# Side-chain choices in a minibinder for a DUF3617 family protein

The target is a DUF3617 family protein from Oxalobacteraceae: MQKILGLLLGATALLSLAYAKDNIGWTWEYKPFKGAYLIYSGELGEQEAPTQNDRKLAIEVTGKLARDMFDSMSPDFKPTCSNEKGDRDRRKGNLYCTYHIGEEYRCFIGLNLRTGKSIGAASC

The starting design is a 93-residue minibinder: DAYVYVNGRRVRVDDDGRFRDDNRYVVERVRLREDRGYTQALVRIVRYDDDGREDEVVSSFVRDVRVRDGVVRFNVYIRDDYYEFDIPLSVLQ

This is the structural model for those sequences.
């Protein structure tokens, strides 16, 4: 009887540790990421140098941050822009992410720097 | 006469290099550039209302364009739909 109680208490503790492991590796720390950015004026397809009254930011994100964004933006969006077999797209509002076969993730984030509003940074 | 394909339908290119689908959208400009190993397209599309006034401007950046057999293929997302463009390179010159 005490051995059975000990096993039940041990199993409960193991389940608690397994639940806590879902958060292993997460910290309250900023992480560097890979990407490129452009600041521009005008329309996304007719970009010009930024002006005082028109400043927009486009960020292309790659690497782990792009993968984390992609994984957070389920489900996949169809059809894909590339028509390549195995390519996957995801969209949420103005956010756009792609997966190219071989695990290449790219995400695009746009902001109007004069208004703070989300804008598109790529349509495909 | 020069032609492109929009969603698989053949569309005439006018003397100014513009082409129109049946939904009053006119592709006014397509420019290609190479950046960091990608072929990219900058695209301006205008919708005109029944009076011939500009009703909507869609300015798009296509970050990864495929070029095969002398044809540029890309999609543009407009009002919850993709529009697939197949454009011979000769039209863009």
């Amino acid at each position: 009887m005490q051995k059975i109680l000990g096993l039940l208490l041990g199993a409960t503790a193991l389940l608690s540790l397994a639940y806590a492991k879902d958060n292993i590796g997460w910290t309250w720390e900023y992480k560097p990421f890979k990407g490129a950015y452009l600041i521009y004026s005008g329309e996304l397809g007719e970009q010009e140098a930024p002006t005082q009254n028109d400043r927009k930011l486009a960020i292309e994100v790659t690497g782990k941050l792009a993968r984390d964004m992609f994984d957070s933006m389920s489900p996949d969006f169809k059809p894909t822009c590339s028509n390549e077999k195995g390519d996957r797209d995801r969209r949420k509002g103005n956010l756009y992410c792609t997966y190219h076969i071989g695990e290449e993730y790219r995400c695009f984030i746009g902001l109007n720097l004069r208004t703070g509003k989300s804008i598109g940074a790529a349509s495909c | 006469d020069a032609y492109v394909y929009v969603n698989g339908r053949r569309v005439r290119v006018d003397d100014d290099g513009r082409f129109r689908d049946d939904n009053r959208y006119v592709v006014e400009r397509v420019r290609l550039r190479e950046d960091r190993g990608y072929t990219q397209a900058l695209v301006r599309i205008v919708r005109y209302d029944d009076d011939g006034r500009e009703d909507e401007v869609v300015s798009s950046f296509v970050r990864d364009v495929r070029v095969r057999d002398g044809v540029v293929r890309f999609n543009v997302y407009i009002r919850d739909d993709y529009y697939e463009f197949d454009i011979p390179l000769s039209v863009l010159q």

Much of the site is made of target loops. One carries Leu44 between the acidic Glu43 and Glu46, another includes Phe77 through Glu84, and the chain's tail, Ala121 to Cys124, offers backbone hydrogen bonds. Target strands add Glu60, Tyr96, Arg106 and Phe108.

The structures and binding effects described here, however plausible, are computed predictions and not measurements. Each variant mutates the baseline, meaning the best design so far.

## 1. R68W

Is R68W predicted to outperform the starting design in binding the target? No, the two are on par, and the start remains the baseline. Arg68, on binder strand 7, forms a salt bridge with target Glu84, whereas tryptophan finds no lasting partner. That bridge appears dispensable.

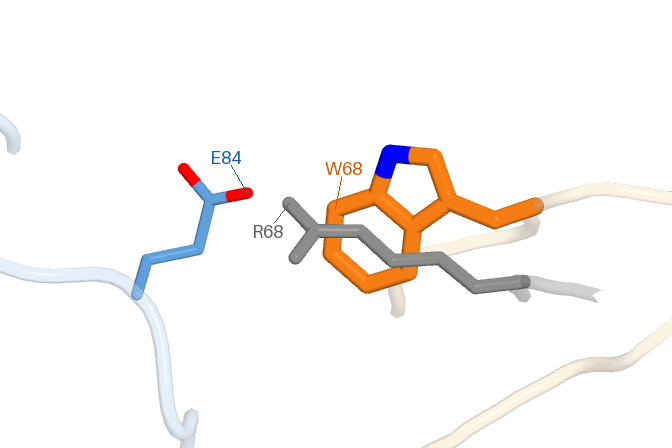
R68W is shown near target Glu84, with the old side chain gray, the new one orange and target residues blue. These views use one predicted model apiece and draw its polar contacts as dashes; the text counts only contacts that most of the models share.

## 2. Y82E

Is the predicted effect of Y82E on affinity positive, negative, or null? Negative, so the mutation is dropped. Tyr82, on binder strand 9, rests against target Pro79. With glutamate, the binder cannot be placed reliably, so there are no new contacts to inspect. A charge may be a poor match for proline's nonpolar ring.

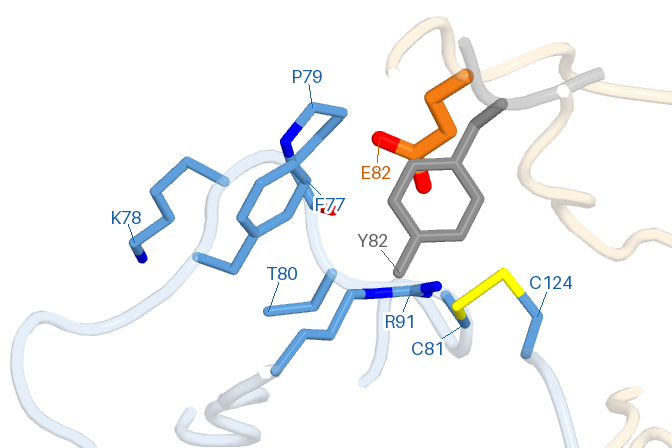
Y82E is shown with target Phe77 through Cys81, Arg91 and Cys124.

## 3. R36E

Does R36E tighten or loosen the modelled complex? It loosens it, and arginine stays. In a binder loop, Arg36 makes a salt bridge with target Glu60, while the glutamate variant has no dependable docked position. Reversing the charge plausibly turns attraction into repulsion.

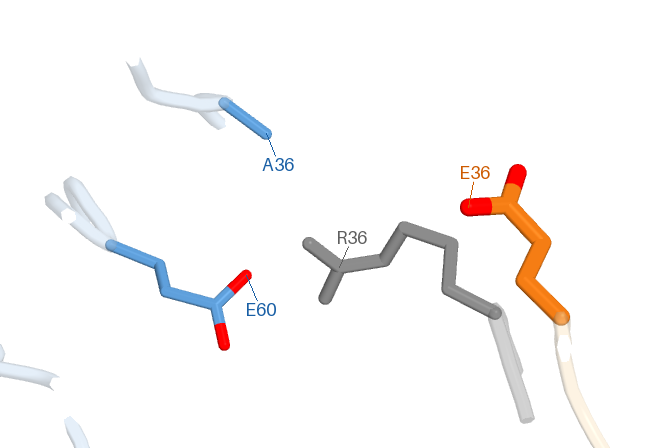
R36E is shown with target Ala36 and Glu60.

## 4. R44N

Is it correct to say that R44N beats the baseline in predicted binding? No, it underperforms and is set aside. Arg44, on binder strand 5, lies against target Glu46 and pairs with its charge. With asparagine, the complex's arrangement is uncertain. This short, neutral side chain probably lacks the reach and charge that suit the acidic loop.

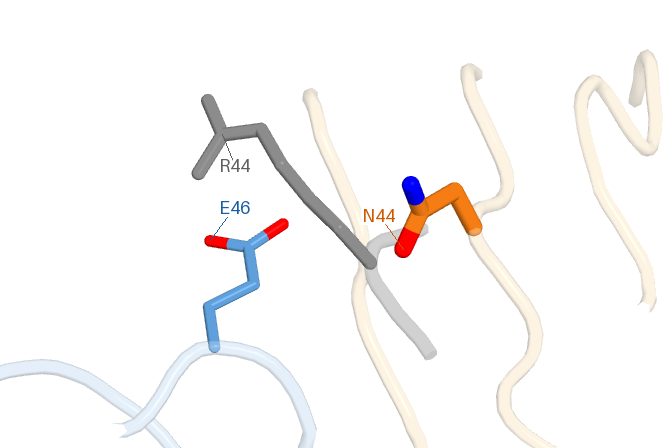
R44N is shown beside target Glu46.

## 5. F61L

Is the computed effect of F61L on affinity positive, negative, or null? Positive, and this variant becomes the baseline. Phe61, on binder strand 6, touches target Leu44 and Ala122 and makes backbone hydrogen bonds with Ser123 and Cys124. Leucine keeps only the Leu44 packing and the backbone pairing with Ser123, and binder Ser60 loses its bond to that serine.

These losses do not explain the gain. Perhaps a smaller, nonaromatic side chain fits more comfortably here.

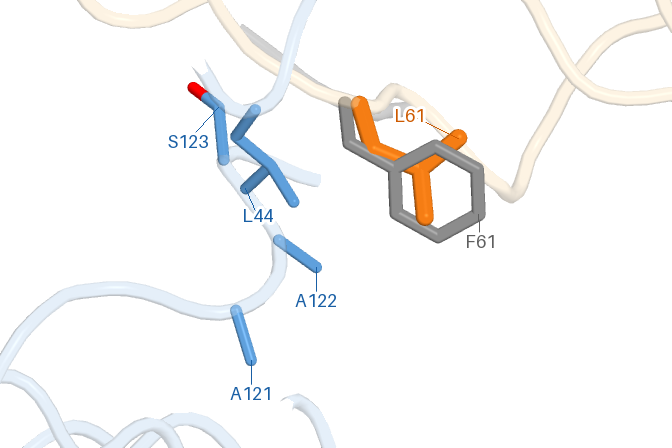
F61L is shown with target Leu44, Ala121, Ala122 and Ser123.

## 6. Y82S

In the model, does Y82S tighten or loosen the complex? It tightens it, making F61L/Y82S the baseline. Serine touches target Pro79, as tyrosine does. In addition, binder Asn75 now meets that proline, and binder Tyr77 hydrogen-bonds to the backbone of target Lys78. A small, neutral residue may let its neighbors settle against the loop without the charge that glutamate brings.

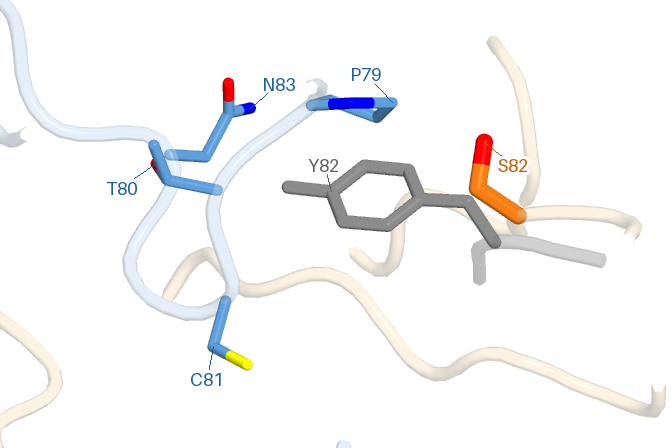
Y82S is shown with target Pro79, Thr80, Cys81 and Asn83.

## 7. R29P

Should we expect R29P to bind better than the baseline? No, it ranks about level and is not kept. In the baseline, Arg29 on binder strand 4 lies against target Glu46 and forms a salt bridge with it. Proline makes no persistent contact, which suggests that this pairing adds little.

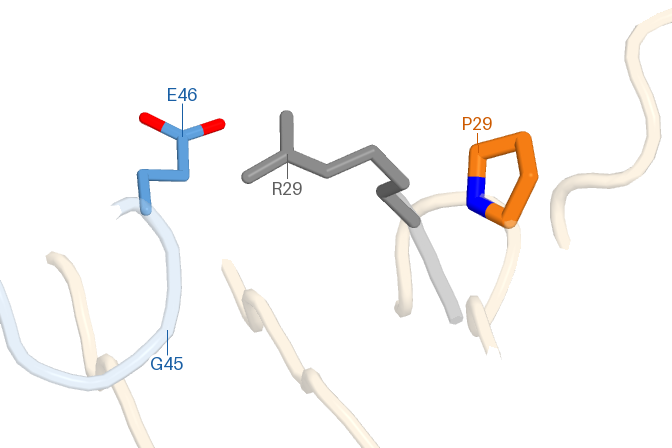
R29P is shown near target Gly45 and Glu46.

## 8. V76R

Does V76R have a positive, negative, or null effect on predicted affinity? Negative, so valine stays. Val76, on binder strand 8, only grazes target Cys124, while arginine presses against it and hydrogen-bonds to its backbone. Binder Asp64 also gains a salt bridge with target Arg106.

However, binder Val62 loses its contact with target Cys81, and binder Tyr77 its bond to target Lys78. Making room for arginine may cost more than the new contacts return.

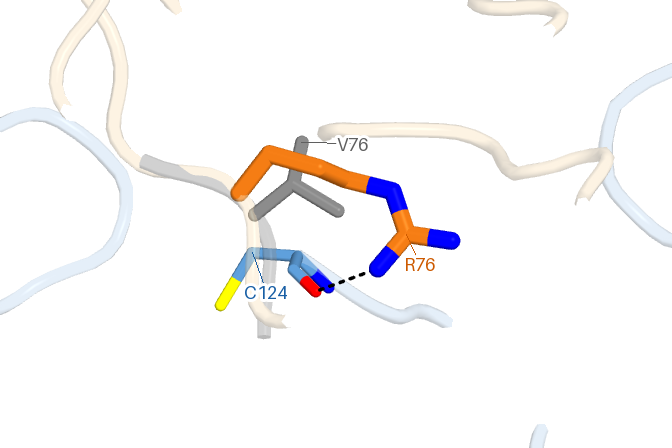
V76R is shown beside target Cys124.

## 9. V62Y

Is the modelled complex tighter or looser with V62Y? Looser, and the baseline stands. Val62, on binder strand 6, sits against target Cys81 and Cys124 and pairs backbones with Ser123. Tyrosine touches all three but loses the backbone bond. Other contacts rearrange, with binder Arg44 and Arg63 gaining salt bridges. The large ring may disturb a strand pairing that compact, beta-branched valine supports.

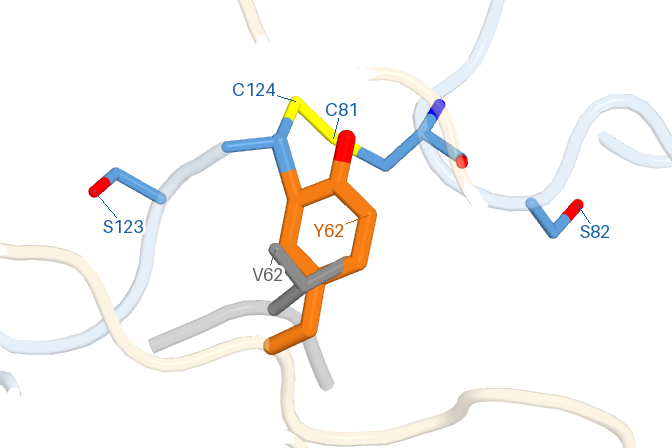
V62Y is shown with target Cys81, Ser82, Ser123 and Cys124.

## 10. R68E

Does R68E outperform the baseline in computed binding? No, it does worse and is discarded. The salt bridge from binder Arg68 to target Glu84 disappears, glutamate finds no stable partner, and the binder shifts, trading several contacts elsewhere. Since tryptophan loses the same bridge without penalty, repulsion between the two glutamates is the likelier cause.

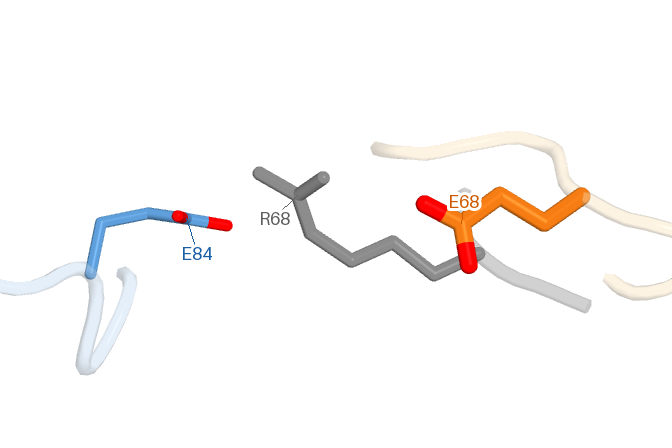
R68E is shown near target Glu84.

## 11. F74Y

What is the predicted effect of F74Y on affinity: positive, negative, or null? Negative, so phenylalanine remains on binder strand 8. Either ring only brushes target Cys81 and Ser82, so the direct contacts offer no explanation. The cost may be indirect, as binder Arg63 and Tyr77 lose hydrogen bonds to the target backbone at Ala121 and Lys78, respectively.

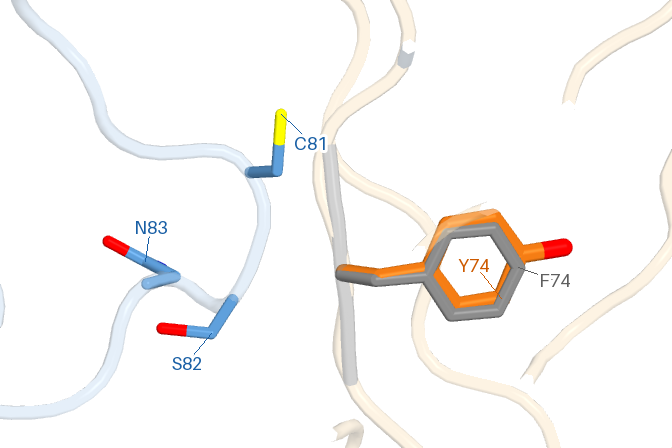
F74Y is shown with target Cys81, Ser82 and Asn83.

## 12. R63P

Does R63P tighten or loosen the computed complex? It tightens it greatly, and F61L/R63P/Y82S becomes the baseline. Arg63, in the binder loop after strand 6, touches target Phe108 and Ala122 and bonds to the Ala121 backbone, but its positive charge lies close to target Arg106.

Proline gives up the hydrogen bond, keeps both packing contacts and adds target Tyr96. Binder Arg44 also gains a salt bridge with target Glu43. The benefit probably combines relief from repulsion with a rigid, nonpolar ring that suits this aromatic patch.

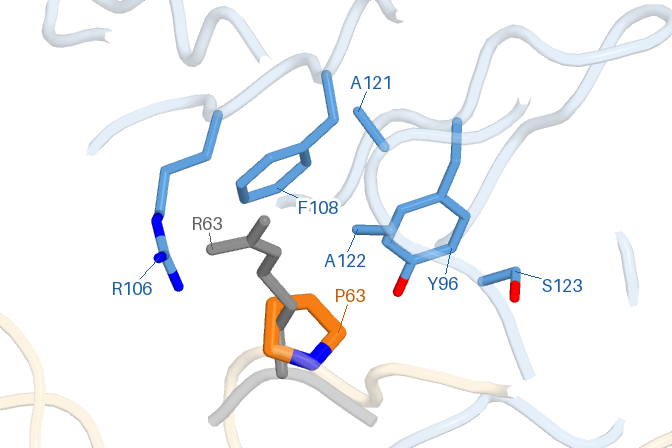
R63P is shown with target Tyr96, Arg106, Phe108 and Ala121 through Ser123.

## 13. F74Y

Is F74Y predicted to outperform this new baseline? No, it is on par and is not adopted. Both rings again skim target Cys81 and Ser82, while binder Tyr38 gains a hydrogen bond to target Glu104. This time no contacts are lost, which may explain why the same mutation is tolerated in a different background.

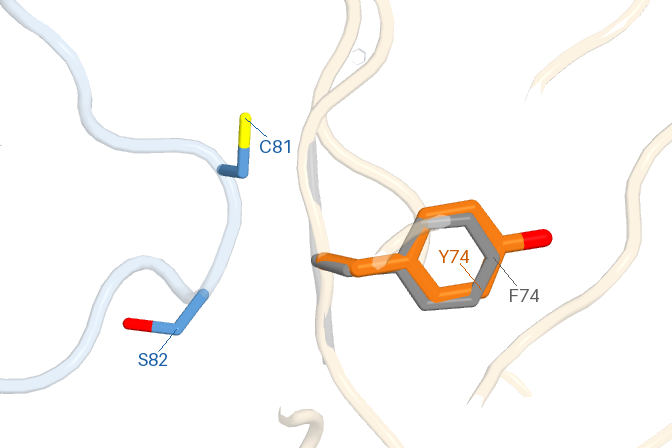
F74Y is shown with target Cys81 and Ser82.

## 14. P63N

Is the modelled effect of P63N on affinity positive, negative, or null? Negative, so proline stays. Asparagine retains the contact with target Phe108 and hydrogen-bonds to Arg106, but loses Tyr96 and Ala122. Binder Arg66 gains a bond to target His100. The added hydrogen bonds apparently cannot replace proline's packing and rigidity.

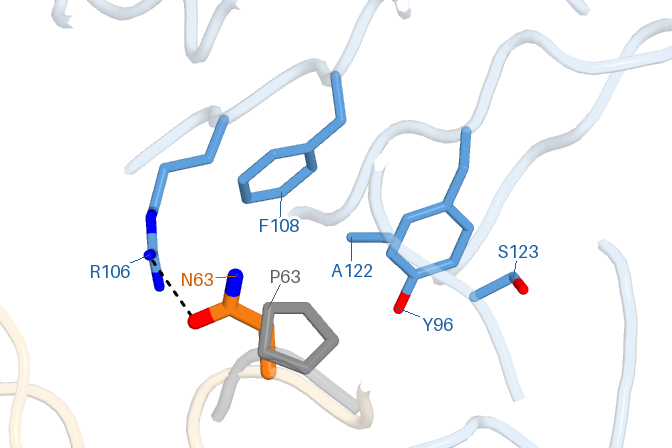
P63N is shown with target Tyr96, Arg106, Phe108, Ala122 and Ser123.

## 15. L61Y

In the model, does L61Y tighten or loosen the complex? It loosens it greatly, and leucine is retained. Tyrosine preserves the contacts with target Leu44 and Ser123 and adds Ala122. Meanwhile, binder Arg44 switches from target Glu43 to Glu46, and binder Arg33 and Ser59 lose hydrogen bonds to target Gln47 and Glu43, respectively. Both aromatic residues tried here trail leucine, suggesting that a ring fits poorly beside this loop.

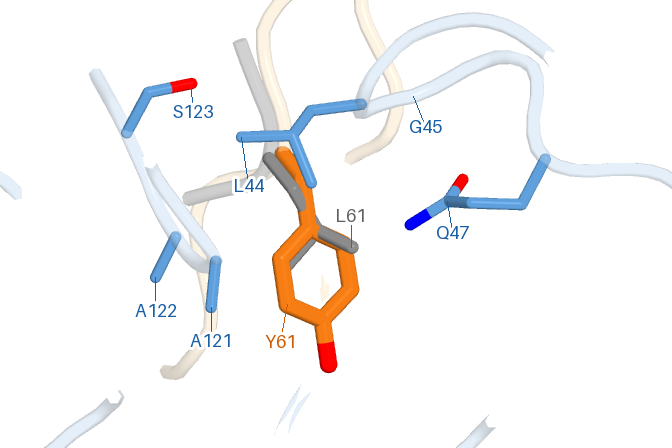
L61Y is shown with target Leu44, Gly45, Gln47 and Ala121 through Ser123.

## 16. R73Q

Can we say that R73Q surpasses the baseline in predicted binding? No, they are comparable, and the baseline holds. Arg73, on binder strand 8, rests against target Asn83. Glutamine does too and adds a hydrogen bond, but the binder's own Glu84 loses its bond to that asparagine. The exchange may simply cancel out.

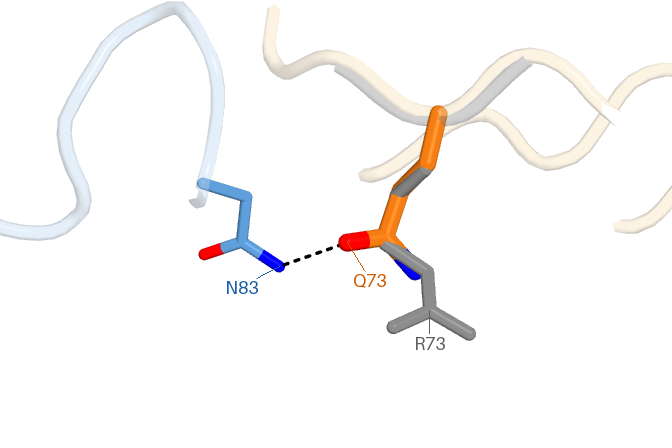
R73Q is shown beside target Asn83.

## 17. R73S

Is the expected effect of R73S on affinity positive, negative, or null? Essentially null, so arginine stays. Serine gives up the packing against target Asn83 and only just reaches target Ser82. The side-chain contact from binder position 73 therefore seems to matter little.

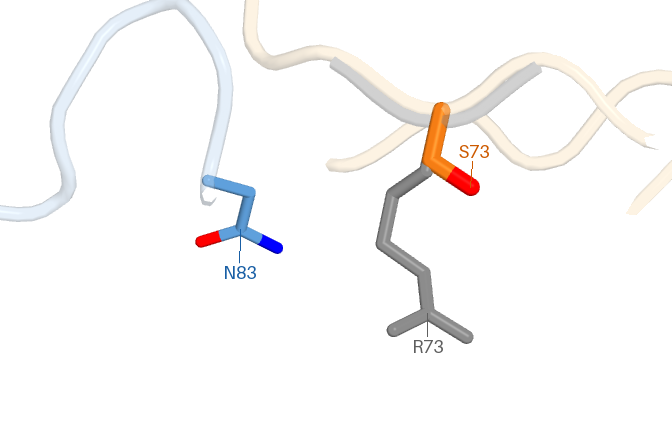
R73S is shown near target Asn83.

## 18. R68K

Does R68K tighten or loosen the modelled complex? Neither to any clear degree, and the baseline is unchanged. Lysine forms a salt bridge with target Glu84 just as arginine does, consistent with a swap that preserves positive charge and most of the reach.

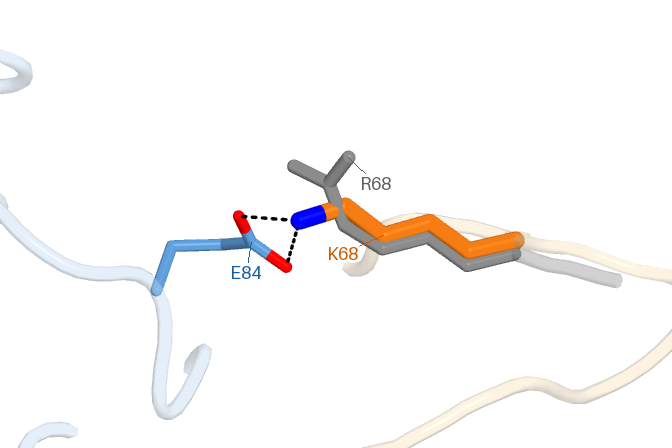
R68K is shown beside target Glu84.

## What the target wants from a binder

The best design overall is F61L/R63P/Y82S: DAYVYVNGRRVRVDDDGRFRDDNRYVVERVRLREDRGYTQALVRIVRYDDDGREDEVVSSLVPDVRVRDGVVRFNVYIRDDSYEFDIPLSVLQ

It is predicted to bind far better than the start, and its interface is modelled with confidence.

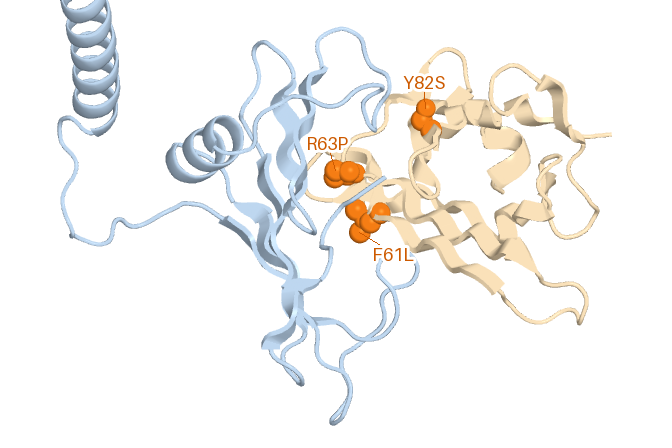
The whole final complex is shown with the target pale blue, the binder pale orange and the side chains that differ from the start as orange spheres.

The predictions favor compact, nonpolar side chains at binder positions 61 to 63. Leu61 meets target Leu44 and pairs backbones with Ser123, Val62 lies against target Cys81 and Cys124, and Pro63, the largest single gain, packs with target Tyr96, Phe108 and Ala122. Beside target Pro79, they favor a small, neutral serine at binder position 82, with binder Asn75 and Tyr77 bonding to that loop's backbone.

They also favor arginine at binder positions 36 and 44, facing target Glu60 and the acidic Glu43 to Glu46 loop. Binder positions 29, 68 and 73 are more forgiving, as each can lose its contact with little predicted change.

The choices to avoid in the binder, according to the models, are aromatic rings at 61, tyrosine at 62, arginine or asparagine at 63, asparagine at 44, arginine at 76, and glutamate at 36, 68 or 82. Tyrosine at 74 is neutral at best. Overall, the predictions favor a comfortable fit and compatible charge over extra contacts.